Minibinder design against a bacterial GIY-YIG domain-containing protein

The binder covers a largely hydrophobic, helical surface of a bacterial GIY-YIG domain-containing protein, where segments from near both ends of the target chain come together. Every structure here is computer-generated, and every effect on binding is predicted from those structures rather than measured.

Target sequence: MTIDKCTHTFQELTYSILPTHMAKMKKAMAKPINMKVLMAGKKMTLKQLKRERDFSGCYVLLKNRKPFYVGISRSVIKRLTQHVKGKTHFAASLAYRMACEQRPHTLRRTFAMQDMQFQKEFNRAKMEIQSMDVAVIEINDPVELYLFEVFCAMQFGTCRFNTFTTH

Starting binder, 65 residues: FKADFDSLSPEEAKKAPPSLEFFELLYKRNPKLALALFKMQKKAVKGEEITAADRRALRRAVESQ

Structure prediction before any mutation:
């Protein structure tokens, strides 16, 4: 049952739908996979997750067994791959923001990405993300997906890099 | 959102999850979705009917992404 069918008030959302997704996420976080598997490709990643195809859902990156970043995508495997393999600030957006924290600047993003020292920080951030674990759950309703991202980030306190920009 | 939350009675406040913080963060993430959901929340708290137009606004907010 989905929120857009209007059998779900915000009370039901708060007391049932989002907490149900949270319980699934906490269970997934007990047995996460390592982000390095994405370097081996989509097929290997699907095998590790015991899935036949990419999916819509929410993911939580774990650093030292603690929630570090919450994200959503209509294609979770594709998005996670972008975080570790992406070469642009759009594709590897988390690595870009991590690099900005370590090497603050006021440049336009494309100019910052051309700086040799910033590139070193960007690549270091991608390697840090690659070493993390990740837990994933499937959420097919796009309304629930957006709501759960925010709900999950608030619950885990990941506001350091969960700035909630578009996408 | 703040003015609307500030106007709630104690009974309405108990029935008005999600929080103000949640809606503000959702607004940064997807402004159209946040506004549409907030409108529906206000109507639900006051016992007003959720219409087909309300449901369409939710769908459009997530289809534009």
């Amino acid at each position: 049952m989905t929120i857009d069918k209007c059998t779900h008030t915000f009370q039901e959302l708060t007391y049932s739908i989002l907490p149900t997704h949270m319980a699934k996420m906490k269970k997934a976080m007990a047995k996460p996979i390592n982000m390095k598997v994405l370097m081996a490709g989509k097929k290997m990643t699907l095998k590790q997750l015991k899935r036949e195809r990419d999916f819509s859902g929410c993911y939580v990156l774990l650093k030292n067994r603690k929630p570090f970043y919450v994200g959503i995508s209509r294609s979770v495997i594709k998005r996670l791959t972008q975080h570790v393999k992406g070469k642009t600030h759009f594709a590897a957006s988390l690595a870009y923001r991590m690099a900005c924290e370590q090497r603050p600047h006021t440049l336009r993003r494309t100019f910052a990405m051309q700086d040799m020292q910033f590139q070193k920080e960007f690549n270091r951030a991608k390697m840090e993300i690659q070493s993390m674990d990740v837990a994933v759950i499937e959420i097919n309703d796009p309304v629930e997906l957006y709501l759960f991202e925010v709900f999950c980030a608030m619950q885990f306190g990941t506001c350091r890099f969960n700035t909630f920009t578009t996408h | 959102f703040k003015a609307d939350f500030d106007s709630l009675s104690p009974e309405e406040a108990k029935k008005a999850p999600p929080s103000l913080e949640f809606f503000e963060l959702l607004y940064k993430r997807n402004p159209k979705l946040a506004l549409a959901l907030f409108k529906m929340q206000k109507k639900a708290v006051k016992g007003e009917e959720i219409t087909a137009a309300d449901r369409r606004a939710l769908r459009r907010a997530v289809e534009s992404q």

At the start, binder helix 2 lies along the target's Leu147, Val150, Phe151 and Met154. Helix 3 reaches the target's Phe10, and helix 4 meets its Pro142, Val143 and Tyr146. All mutations are in the binder, and each round is built on and compared with the best design so far.

1. Phe23 to Tyr and Leu37 to Phe together increase predicted affinity. In helix 3, Phe37 keeps leucine's contacts with the target's Phe10 and Leu147 and adds Leu13, while Tyr23 in helix 2 only grazes Phe10. The larger ring at 37 plausibly fills this hydrophobic patch better, though neither mutation is tested alone. Both carry forward.

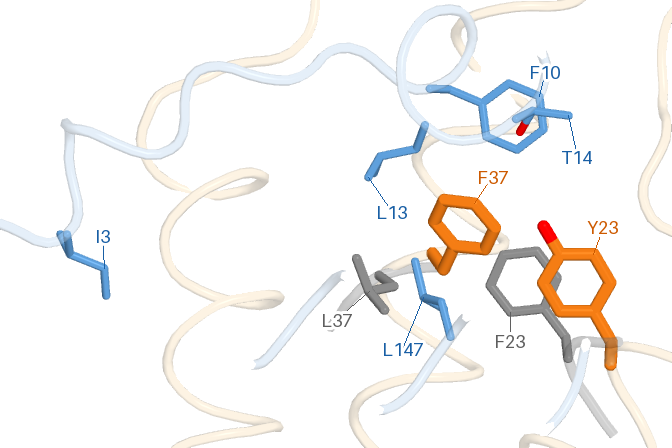
Leu37 to Phe and Phe23 to Tyr near target Phe10, Leu13 and Leu147, with old side chains gray, new ones orange and target residues blue. Throughout, dashed lines are the polar contacts of just the one model drawn; the text goes by what most predictions agree on, which may be fewer bonds.

2. With Leu26 to Trp and Arg55 to Met, predicted affinity decreases sharply. Leu26 in helix 2 rests against the target's Leu147 and Val150, and Arg55 in helix 4 against Cys6, but the variant cannot be placed reliably. Tryptophan may be too bulky for the leucine's space. Both mutations are dropped.

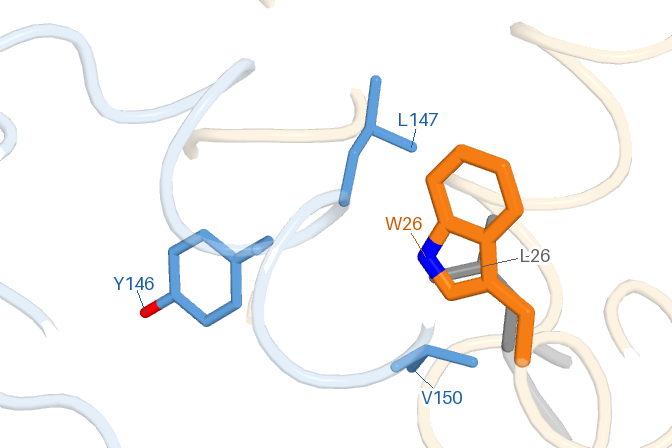
Leu26 to Trp, laid onto the earlier design's pose, beside target Tyr146, Leu147 and Val150.

3. Leu25 to Ile and Leu58 to Ser bring a large decrease in predicted affinity. Ile25 in helix 2 still meets the target's Val150, Met154 and Phe164, whereas Ser58 in helix 4 nearly loses leucine's contact with Val143. Uncovering that hydrophobic side chain may be the cost, although isoleucine's branching could also fit less well. Both leucines stay.

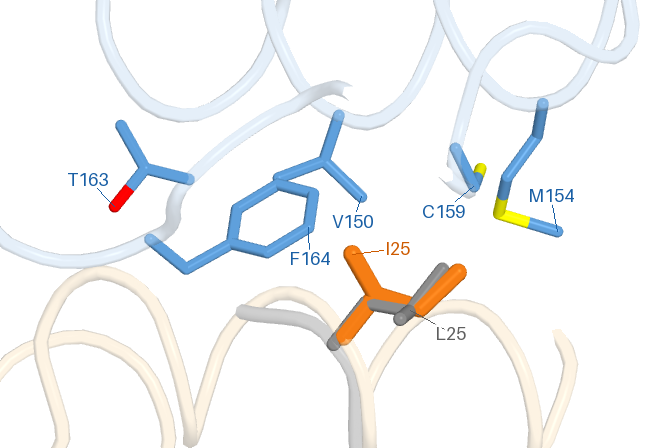
Leu25 to Ile beside target Val150, Met154 and Phe164.

4. The next pair, Tyr23 to Trp and Phe37 to Val, decreases predicted affinity steeply. Trp23 makes fuller contact with the target's Phe10, but Val37 retains only Phe10, giving up Leu13 and Leu147. Valine is probably too short to bridge the two target segments. Neither mutation is kept.

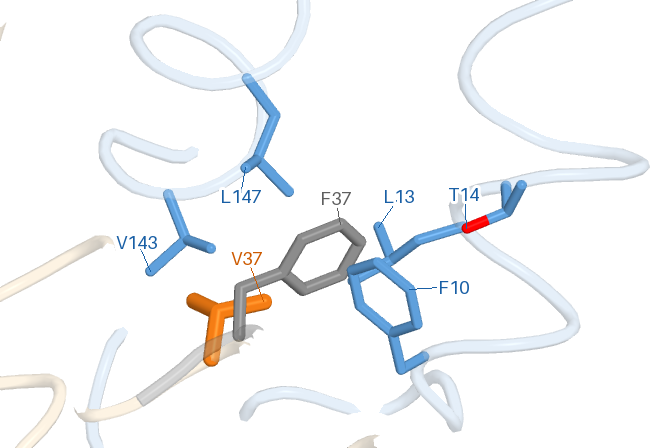
Phe37 to Val among target Phe10, Leu13, Thr14 and Leu147.

5. After Lys28 to Arg and Leu33 to Arg, predicted affinity decreases greatly. The variant has no dependable modelled position. In the best design so far, Lys28 of helix 2 touches the target's Phe164, and Leu33 of helix 3 sits against Tyr146 and Leu147. Putting a charge into that nonpolar contact at 33 seems likelier to hurt than exchanging one basic residue for another at 28. Both are discarded.

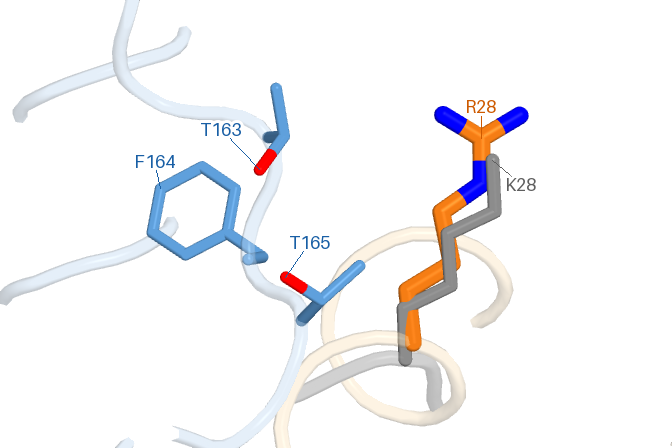
Lys28 to Arg near target Thr163, Phe164 and Thr165.

6. Leu25 to Gln with Arg55 to Leu decreases predicted affinity by a wide margin. Where the variant would sit is uncertain. Glutamine brings a polar amide to a position facing the target's Val150, Met154 and Phe164, while leucine removes the charge beside Cys6. Either could be responsible, and neither carries forward.

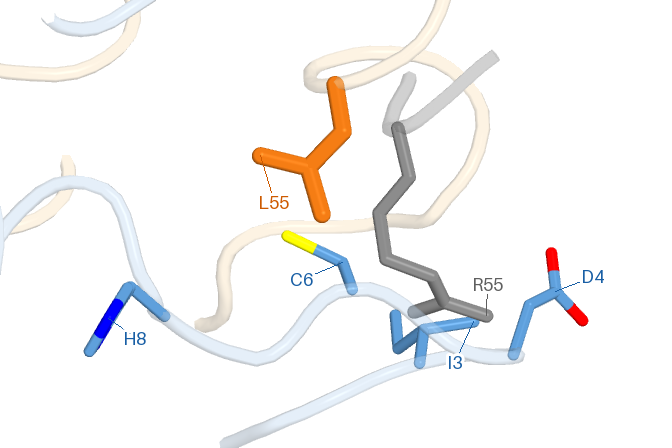
Arg55 to Leu near target Asp4, Cys6 and His8.

7. For Gln41 to Val and Arg60 to Val, the decrease in predicted affinity is large. Position 41 in helix 3 touches the target's Phe10 before and after, and position 60 in helix 4 has no lasting target contact either way. Elsewhere, binder Pro18 loses Phe10 and Arg55 loses Cys6, while other contacts form. This gives no clear explanation, though valine's low helix propensity may contribute. The pair is dropped.

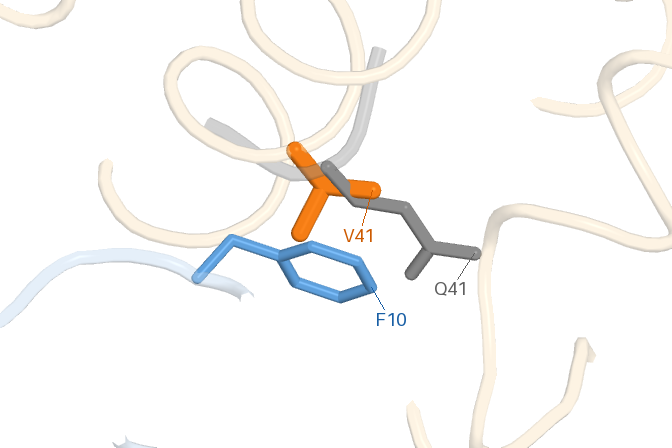
Gln41 to Val beside target Phe10.

8. Pro18 to Leu and Asn30 to Tyr, both in loops, increase predicted affinity. Leu18 trades proline's contact with the target's Phe10 for Thr14 and Phe151. Where Asn30 only brushes Tyr146, Tyr30 lies against Tyr146, Glu149 and Val150 and hydrogen-bonds to Glu149. These gains apparently outweigh some contacts lost by binder Lys28 and Arg29. Both mutations join the best design so far.

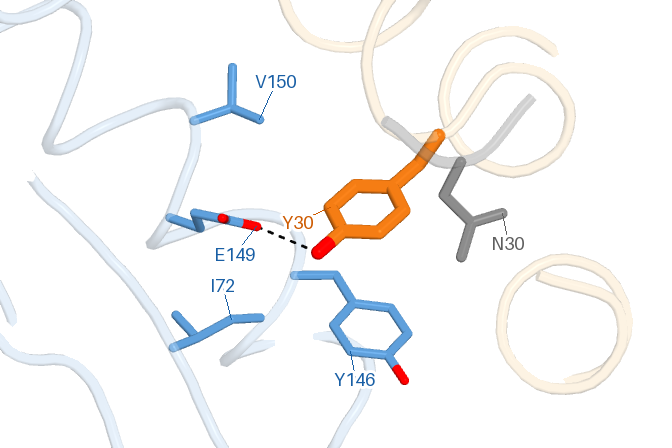
Asn30 to Tyr beside target Tyr146, Glu149 and Val150.

9. Pro17 to Ser and Phe22 to Trp produce a steep decrease in predicted affinity. In the loop before helix 2, Ser17 keeps the target's Tyr15 but loses proline's contacts with Phe10 and Thr14. Trp22 adds Leu147 to Val150, Phe151 and Met154. The lost proline packing may be to blame, or the larger ring may crowd its site. Neither is retained.

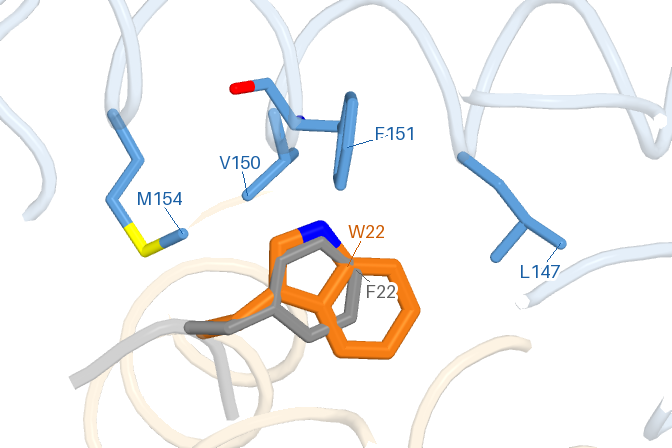
Phe22 to Trp among target Leu147, Val150, Phe151 and Met154.

10. With Phe37 to Met and Met40 to Val, both in helix 3, predicted affinity decreases. Met37 still reaches the target's Phe10, Leu13 and Leu147 but not Thr14, and position 40 stays against Phe10. A flexible chain may fill the patch less completely than a ring does. The best design so far stands.

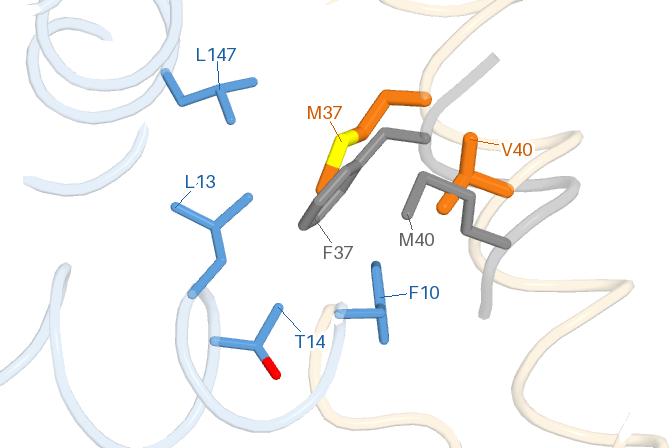
Phe37 to Met and Met40 to Val near target Phe10, Leu13, Thr14 and Leu147.

11. Met40 to Gln and Arg55 to Gln give an increase in predicted affinity. Gln40 preserves the contact with the target's Phe10. Arg55 by now only skims His8 and Thr9, whereas Gln55 hydrogen-bonds to the backbone of His8, and binder Phe22 regains Leu147. An amide may suit the exposed backbone of this target loop, something the methionine and leucine tried earlier at 55 cannot offer. Both glutamines carry forward.

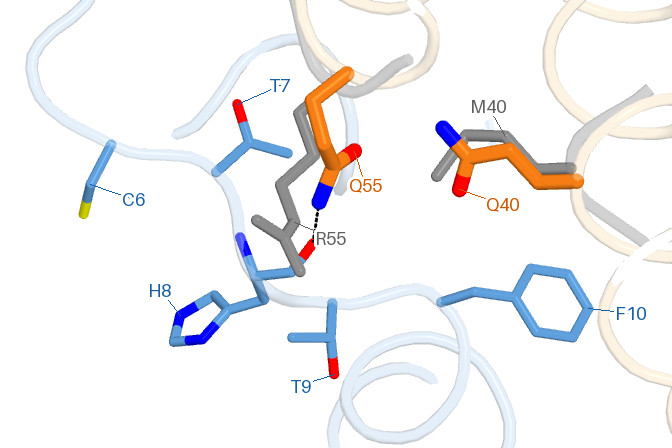
Arg55 to Gln and Met40 to Gln along target Cys6, Thr7, His8, Thr9 and Phe10.

12. Pairing Tyr30 to His with Phe37 to Leu decreases predicted affinity. His30 keeps the target's Tyr146 but loses Val150 and Glu149, hydrogen bond included. Leu37 keeps Phe10 and Leu147 but loses Leu13 and Thr14. Both smaller side chains cover less of the target, so they may share the cost. Tyr30 and Phe37 remain.

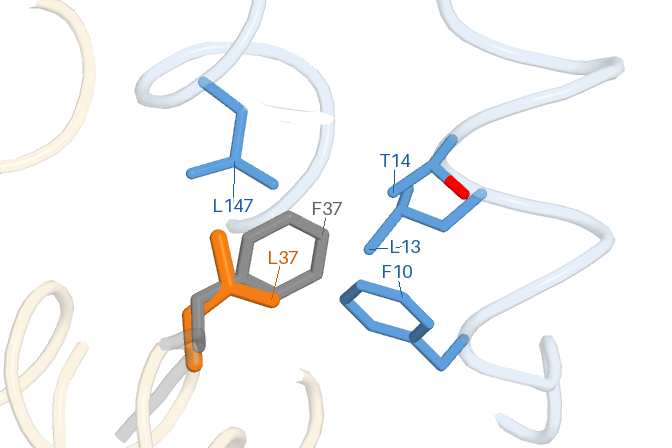
Phe37 to Leu among target Phe10, Leu13, Thr14 and Leu147.

13. Phe22 to Ser and Gln40 to Phe decrease predicted affinity severely. No trustworthy bound arrangement emerges. Serine removes the ring that spans the target's Leu147, Val150, Phe151 and Met154, probably leaving a gap in the hydrophobic interface, though added bulk beside Phe10 at position 40 could also matter. Both are dropped.

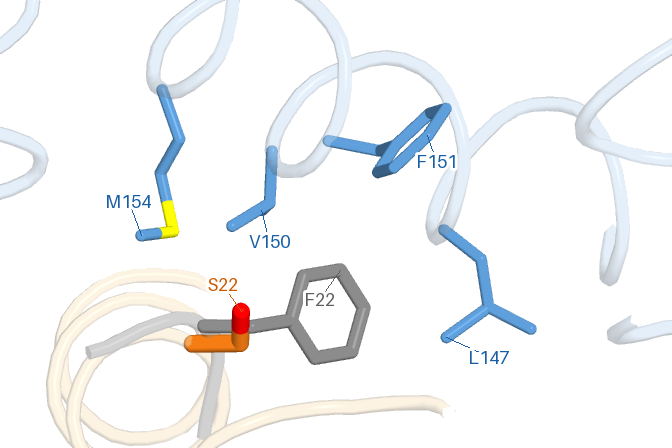
Phe22 to Ser near target Leu147, Val150, Phe151 and Met154.

14. Ser19 to Thr and Arg59 to Val leave predicted affinity about the same. Loop position 19 stays at the fringe of the target's Met154. In helix 4, Val59 touches Cys6 but gives up arginine's hydrogen bond to Thr7, salt bridge with Asp141 and contact with Val143. Those polar links may add little overall, perhaps because water competes for them. Neither mutation is adopted.

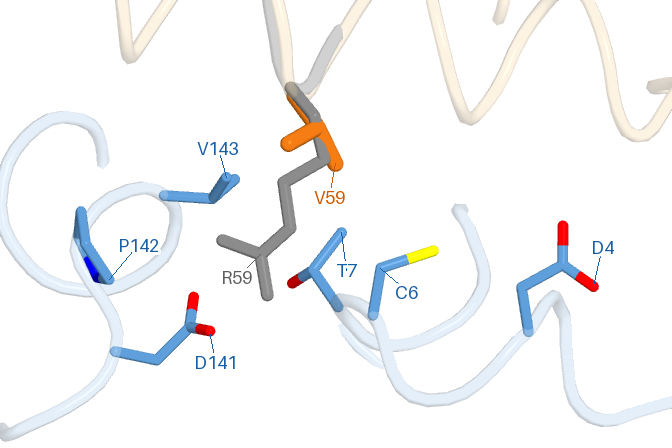
Arg59 to Val near target Cys6, Thr7, Asp141 and Val143.

15. With Gln41 to Tyr and Ala44 to Arg in helix 3, predicted affinity decreases. Both positions keep the target's Phe10, and Arg44 adds a hydrogen bond to Gln11. However, binder Phe22 loses Leu147, Ile50 loses Phe10, and Tyr30 no longer rests against Glu149. The added bulk may shift the binder enough to loosen its packing elsewhere. The pair is discarded.

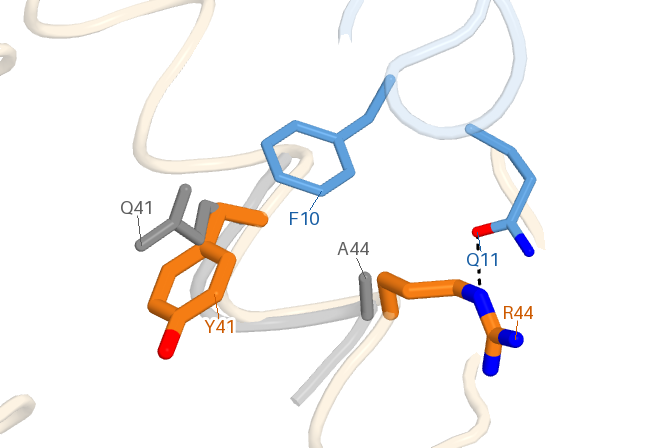
Ala44 to Arg and Gln41 to Tyr beside target Phe10 and Gln11.

16. Phe1 to Met and Val62 to Ala increase predicted affinity. Neither residue at the binder's N-terminus holds a target contact, and Ala62 in helix 4 meets the same Pro142, Val143 and Tyr146 as valine. The contacts do not explain the gain, although alanine may favor the helix or allow a closer approach. Both carry forward.

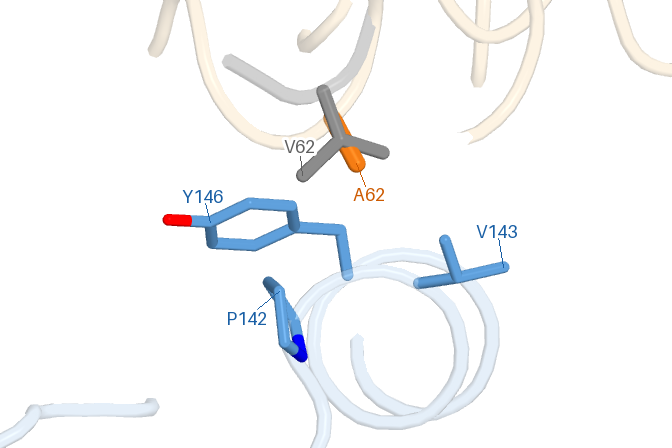
Val62 to Ala beside target Pro142, Val143 and Tyr146.

17. After Phe22 to Tyr and Ala44 to Ile, predicted affinity is essentially unchanged. Tyr22 keeps the target's Val150, Phe151 and Met154 and exchanges nonpolar contact with Leu147 for a hydrogen bond to its backbone. Ile44 touches Phe10 as alanine does, while binder Ile50 loses it. The pair seems tolerated but is not kept.

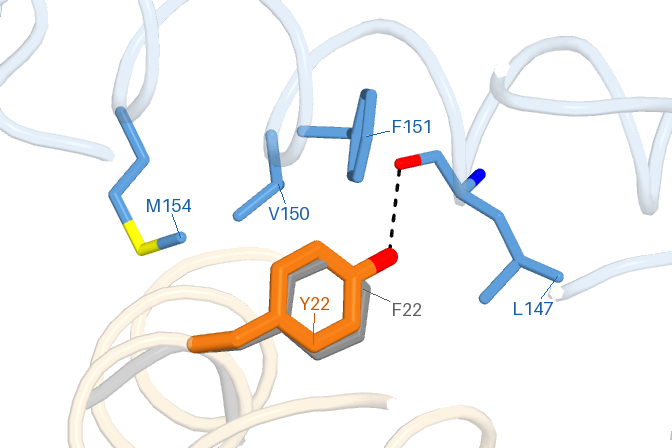
Phe22 to Tyr among target Leu147, Val150, Phe151 and Met154.

The best design overall comes from round 16. It carries Met1, Leu18, Tyr23, Tyr30, Phe37, Gln40, Gln55 and Ala62, its modelled interface is confident, and its predicted affinity is far above that of the start.

Final binder: MKADFDSLSPEEAKKAPLSLEFYELLYKRYPKLALAFFKQQKKAVKGEEITAADQRALRRAAESQ

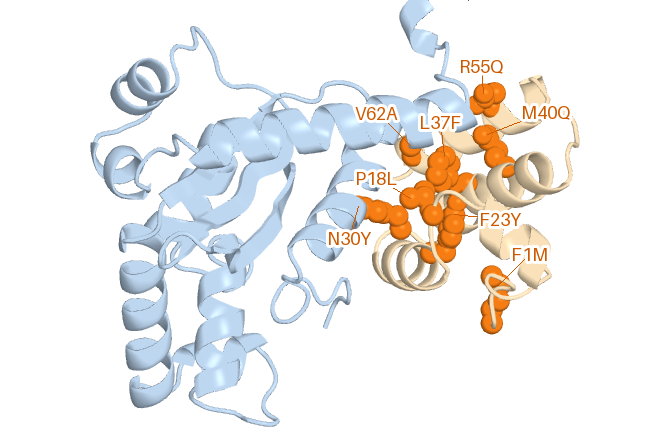
The final complex, with the target pale blue, the binder pale orange and side chains that differ from the start as orange spheres.

Because every round pairs two mutations, preferences at single positions are inferences. The predictions favor continuous hydrophobic cover across the target's two segments. Binder Phe37 bridges target Phe10, Leu13, Thr14 and Leu147, and every variant with a smaller residue there fares worse. Position 22 suits phenylalanine or tyrosine against Leu147, Val150, Phe151 and Met154. Binder Pro17 and leucines at 18, 25, 26, 33 and 58 complete the nonpolar surface.

At the edges, the predictions favor binder Tyr30 against the target's Tyr146 and Glu149, glutamine at 40 beside Phe10 and at 55 beside the loop around Thr7 and His8, and a small residue at 62 against Pro142, Val143 and Tyr146. The salt bridge from binder Arg59 appears dispensable. They argue against polar or charged replacements at binder positions 17, 25, 33 and 58, serine at 22, tryptophan at 22 or 26, and added bulk at 40 or 41, even where a mutation brings a new contact.